Mutations in a nanobody designed against a bacterial nuclear transport factor 2 family protein

The target was a bacterial nuclear transport factor 2 family protein, with the sequence: MGDDDGARRARNQALYERMTAAQNAKDAAGFLACFTDDVVFEAPAYTKHGEPIAVGRDAMGAMFEVLKQKFDTMDYRVKRFIPAVDPDLVIVEVTGDNAVAGTDKRYRNQYLFLVGCRDGRIASIYEYSNPQVYADAVD

The starting nanobody, numbered sequentially along its chain, was: EVQLVESGGGLVQTGDSLRLSCAASGSISNAFFMAWFRQAPGKQRELVARVFINGSEQYADFAKVRFTISRDTAKQTVYLQMSSLRPEDTAVYYCAVLLLLREYWGQGTQVTVSS

Computed backbone of the complex, before any changes:
């Protein structure tokens, strides 16, 4: 049972990689297939009270459609995975370099994601990134 | 860039209803959420209700039965219908909108419920 933690961790990391590939391809179906029905997305640096910004797969999908319109290209790249004791918690550093639609600007950020996995799907994502970098790029 | 202005507050009696409105100066149709918070004297600001981009709704326990959040994105407005008001609902009610990871807040509207 404990011997399976390494394999489970690897499968969850591959799951995150599939989600990232779907994002970069703007593949909504592939993106949504990575989530549980009750997935929760939080970005605590972007809200005063740290509440979820999307709850449920349908909210994630609607949010992704908006983001697809905001960015002409999306280029999220895994920098490294940091192994957690809990194999269902993916800790991952990511860089992003997105073209901002309708402008010559690029949105380049550094991310730390805490990703909770359940039943081979992503059940939670907590995004920690630089909100000033975001504001400078999209304003 | 987006300004939010709450209205509809006032002094009411226990058991009364009130409808709060929050008018936005620009489009909020693509907001990731629109929400109402409240802050009573000496207490921390707390969520009352939130509507997410897909239309799903979230309510604090105290609000689940008595309050309803709604939105009219064509009018750039979010509403809070409050029923069966109690003195403990006395607070400043704030509107908040998360638009493309930019959070905007109104200045608040006072609701006072007398016994």

All structures and binding effects described here were computed rather than observed.

The first mutant changed L to F at position 101, where the CDR3 leucine lay against target Y46 and Y134. The prediction was a better binder, and it became the running best. The ring kept both tyrosines and also reached target F41, I53 and L67. Fuller burial in this hydrophobic pocket probably outweighed the loss of a backbone hydrogen bond from binder L100 to target Y134.

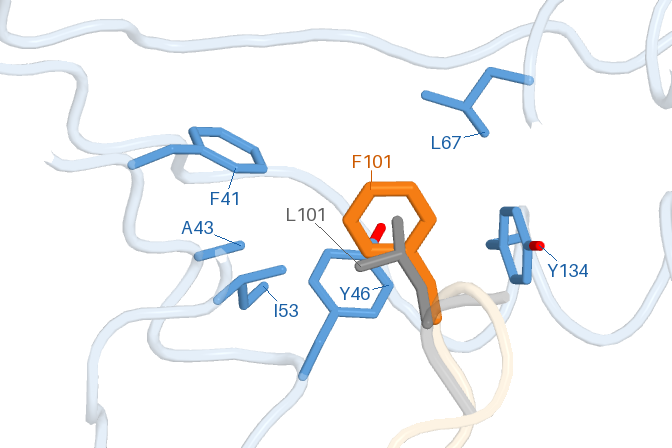
L to F at position 101 beside target F41, Y46, I53, L67 and Y134, with the old side chain gray, the new one orange and target residues blue. Only one of the repeated predictions is pictured each time, with dashes for its possible hydrogen bonds; the discussion ignores those that don't recur across predictions.

Next came F to M at position 33, in CDR1, where the ring rested on target T47 and I53. Given this mutation, the model expected greatly diminished binding. Methionine made no lasting contact with the target, perhaps because its flexible chain did not settle on this surface.

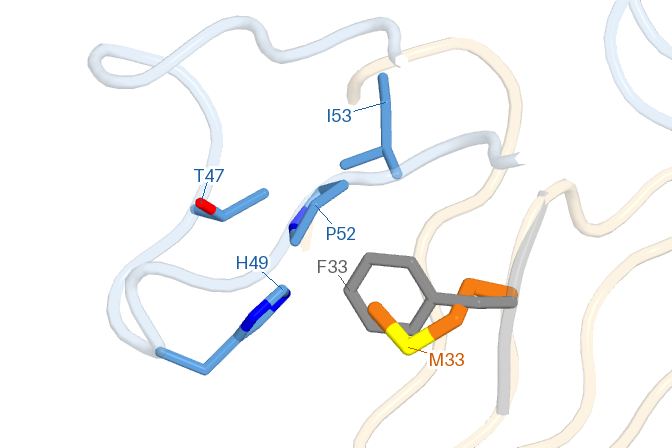
F to M at position 33, near target T47 and I53.

The third mutant combined R to K at position 50 with L to F at position 98. In CDR2, R50 formed a salt bridge with target E51, while L98 in CDR3 touched target T47 and I53. Predicted affinity fell sharply. Neither replacement held a steady contact, and the nanobody shifted on the target. Either a shorter cation or a bulkier ring could have been responsible.

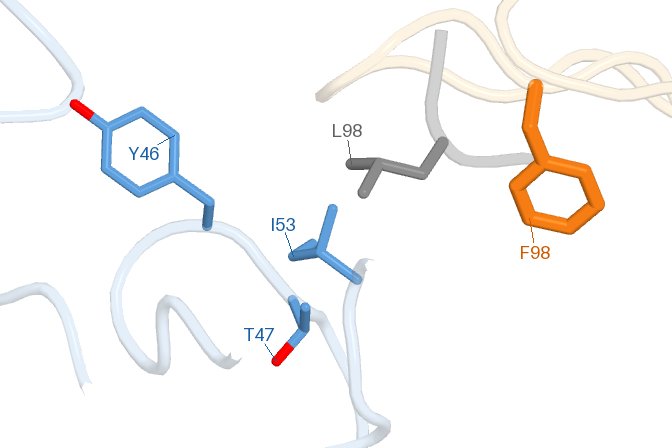
L to F at position 98, near target Y46, T47 and I53.

N to D at position 30 altered a CDR1 residue lying against target V66. The prediction was essentially no change in binding, and the running best was retained. Aspartate, similar in size, kept the contact, suggesting that this position tolerated a negative charge without profiting from it.

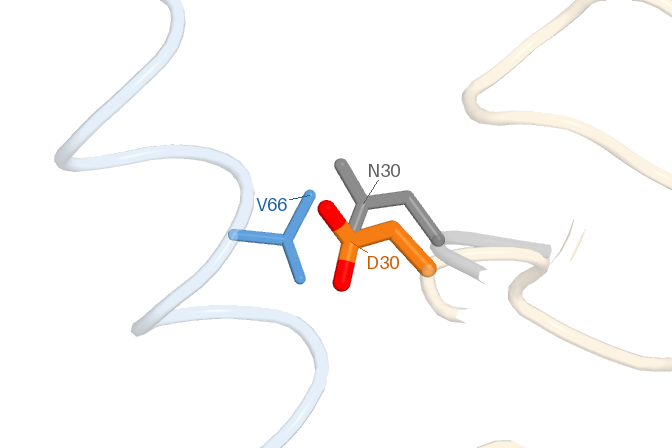
N to D at position 30, beside target V66.

R to F at position 50 replaced the arginine paired with target E51. The model expected much weaker binding and could not place the nanobody with confidence. A phenyl ring cannot form a salt bridge, so the loss of charge pairing was a plausible cause.

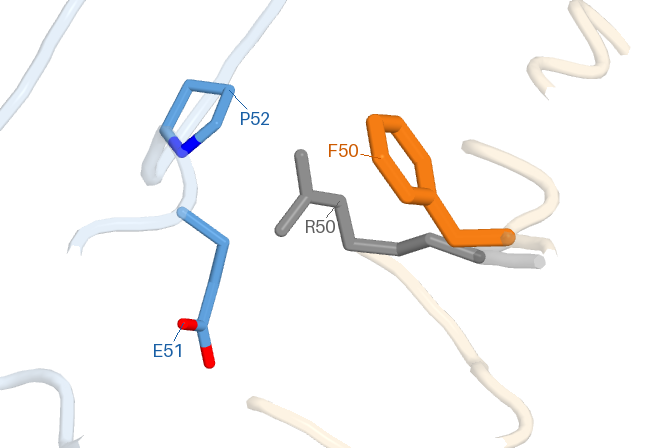
R to F at position 50, near target E51 and P52.

Two CDR1 mutations followed together, F to L at position 32 and F to W at position 33. F32 covered target I53, M63, V66 and L67, and F33 touched target T47 and I53. Predicted affinity dropped steeply. L32 retained only M63, while W33 instead met target E51 and hydrogen-bonded to the backbone of target P52. Both rings' hydrophobic contacts were thus largely lost, although the two effects could not be separated.

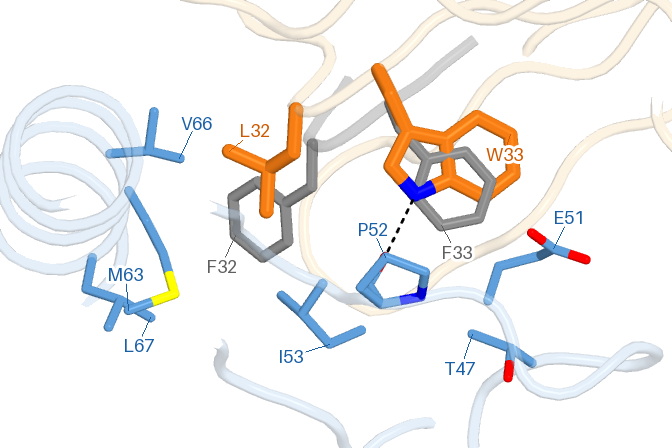
F to L at position 32 and F to W at position 33, with target T47, E51, P52, I53, M63, V66 and L67.

The next mutant paired F to V at position 33, the site facing target T47 and I53, with F to L at position 101, where the ring occupied the pocket by target Y46 and Y134. The result was a better predicted binder and the new running best. V33 touched only target I53, binder R50 and F52 gained contact with target P52, and the restored L101 made a backbone hydrogen bond to target Y134. This design differed from the start only by V33 and was predicted to surpass it too, which pointed to the valine. Its compact, branched shape may have let CDR2 settle closer.

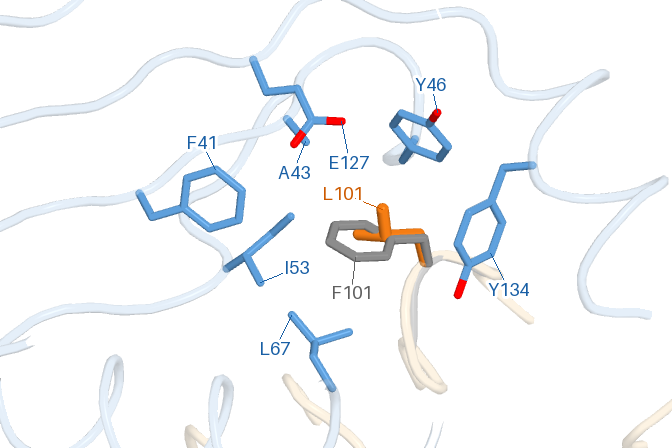
F to L at position 101, among target F41, Y46, I53, L67 and Y134.

I to F at position 53 enlarged a CDR2 residue that sat against A62 in a target helix. Given this mutation, expected binding was severely diminished, and no reliable binding position emerged. The ring may have been too large for the space against the helix.

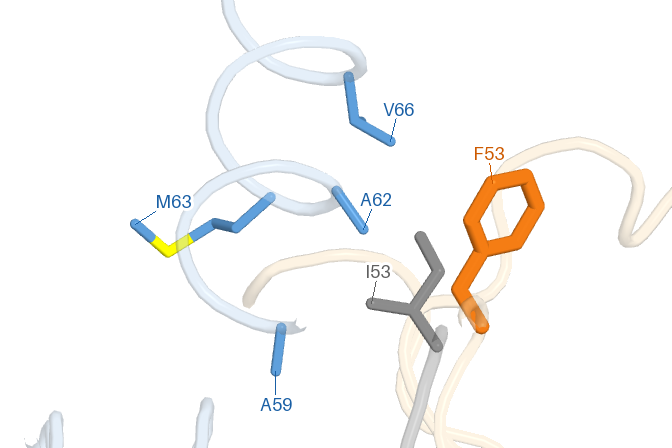
I to F at position 53, near target A59, A62, M63 and V66.

L to H at position 98 replaced the leucine touching target T47 and I53. Predicted affinity went down markedly. Histidine kept both contacts and added a hydrogen bond to target E51, but binder R50 lost its salt bridge to that residue, and binder L101 its backbone hydrogen bond. The polar ring possibly competed with the arginine, trading a stronger interaction for a weaker one.

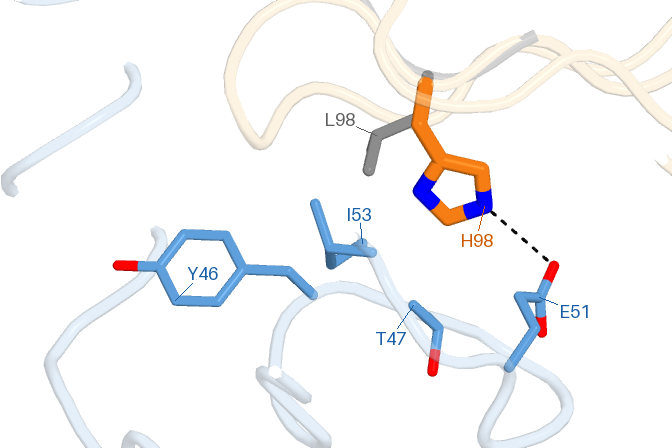
L to H at position 98, beside target T47, E51 and I53.

N to K at position 54 changed the CDR2 residue next to target D58 and A59. The prediction was a far worse binder. Lysine touched the same pair but formed no salt bridge with D58. Binder F32 lost target L67, and binder R50 and F52 each lost a contact, hinting that the longer chain disturbed the surrounding fit.

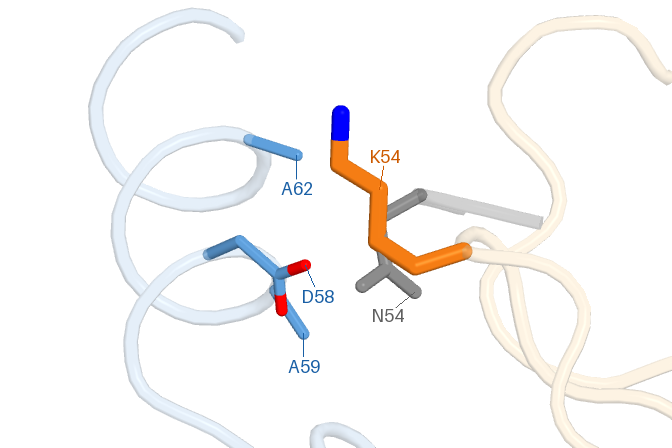
N to K at position 54, near target D58, A59 and A62.

L to G at position 101 removed the side chain lying against target Y46 and Y134. The model expected greatly reduced binding. Glycine only grazed the tyrosines, probably leaving the pocket empty and the loop more flexible.

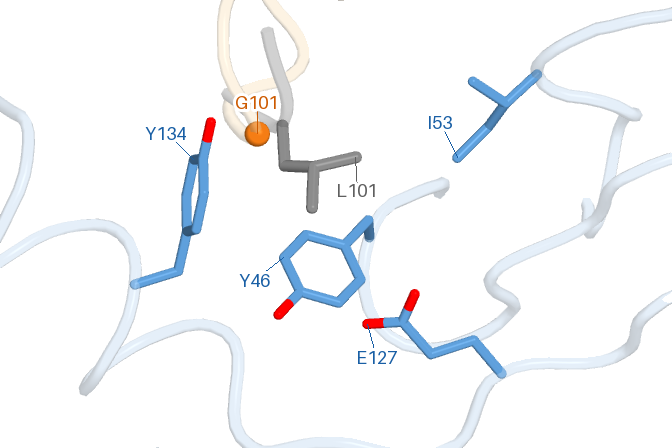
L to G at position 101, with target Y46, I53 and Y134.

L to Y at position 98 again altered the contact with target T47 and I53. Predicted affinity went down, though less than with histidine. Tyrosine kept T47 but lost I53. Every ring tried here had accompanied a decline, suggesting that the site better suited an aliphatic side chain.

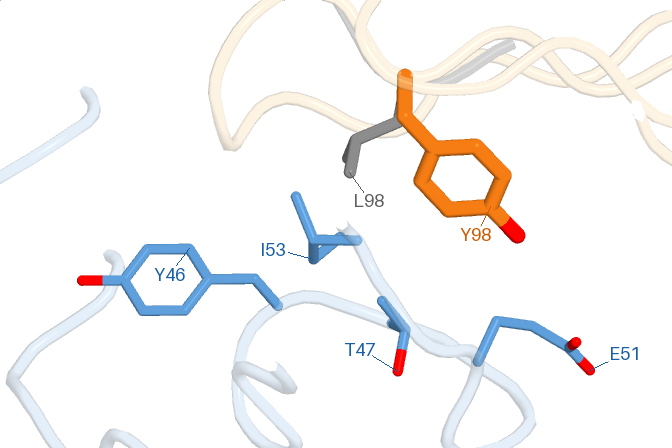
L to Y at position 98, near target T47, E51 and I53.

Another mutant combined R to K at position 50 with E to F at position 103. R50 engaged target E51 and P52, while E103 in CDR3 touched target T47 and hydrogen-bonded to the backbone of target K48. The prediction was a much poorer binder, with no dependable placement on the target. Lysine may have been a poor substitute for arginine's longer reach, but it was never tested alone, and phenylalanine could not supply glutamate's side-chain hydrogen bonding.

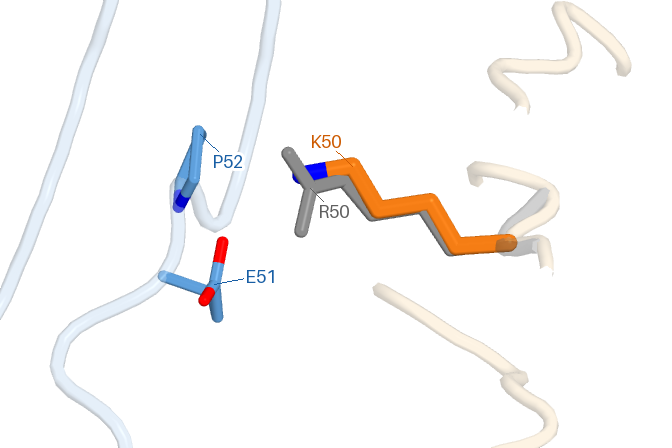
R to K at position 50, laid onto the earlier design's pose beside target E51 and P52.

L to W at position 101 placed a larger residue where leucine met target Y46 and Y134. Given this mutation, expected binding was about unaltered, and the running best stood. Tryptophan additionally reached target F41 and A43 but lacked leucine's backbone hydrogen bond to Y134. The gain and loss may have cancelled.

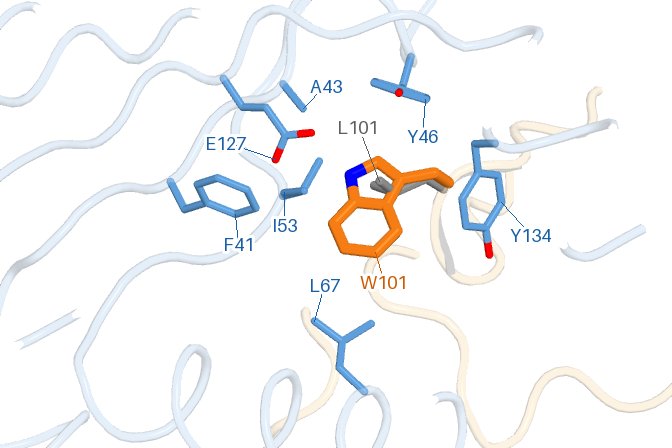
L to W at position 101, among target F41, A43, Y46 and Y134.

L to V at position 101 was then combined with R to N at position 102. Beside the leucine on target Y46 and Y134, R102 touched target Y134 and A135 and formed a salt bridge with target D139. Predicted affinity fell substantially. Valine still touched both tyrosines but lost the backbone hydrogen bond, and asparagine made only a hydrogen bond to D139. Poorer pocket filling, lost charge pairing or both could have accounted for the decline.

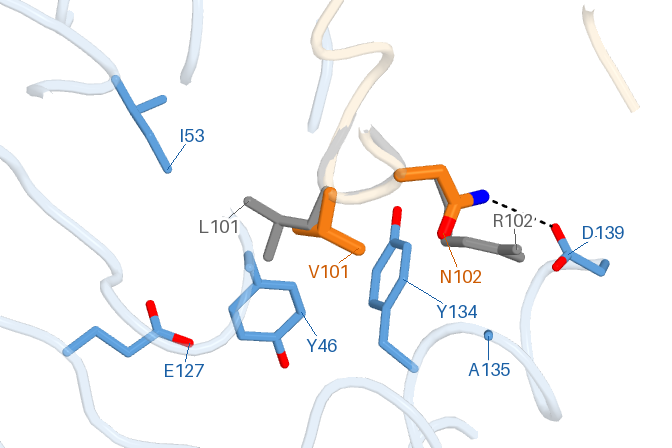
L to V at position 101 and R to N at position 102, with target Y46, Y134, A135 and D139.

The best design overall carried only F to V at position 33. It had a confidently modelled interface and was predicted to bind better than the start. Its sequence was: EVQLVESGGGLVQTGDSLRLSCAASGSISNAFVMAWFRQAPGKQRELVARVFINGSEQYADFAKVRFTISRDTAKQTVYLQMSSLRPEDTAVYYCAVLLLLREYWGQGTQVTVSS

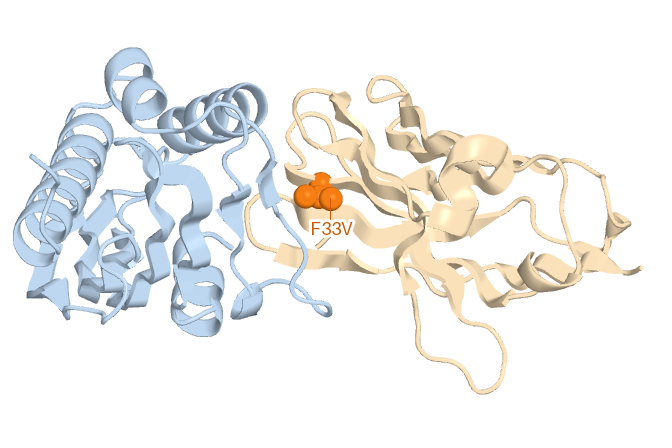
The final complex, with the target pale blue, the binder pale orange and the side chain differing from the start as orange spheres.

Taken together, the predictions favored a hydrophobic core flanked by salt bridges. Binder position 101 needed a substantial nonpolar side chain against target Y46 and Y134, with leucine, phenylalanine and tryptophan all accommodated. Target I53 was best served by valine at binder position 33 and leucine at 98, with F32 extending onto target M63, V66 and L67. Arginine was preferred at binder position 50, opposite target E51. The case for keeping binder F32, R102 (opposite target D139) and E103 (at the backbone of target K48) rested on their contacts and on double mutants alone. Binder position 30 accepted asparagine or aspartate. The predictions disfavored methionine at binder position 33, phenylalanine at 50 or 53, lysine at 54, rings at 98 and glycine at 101.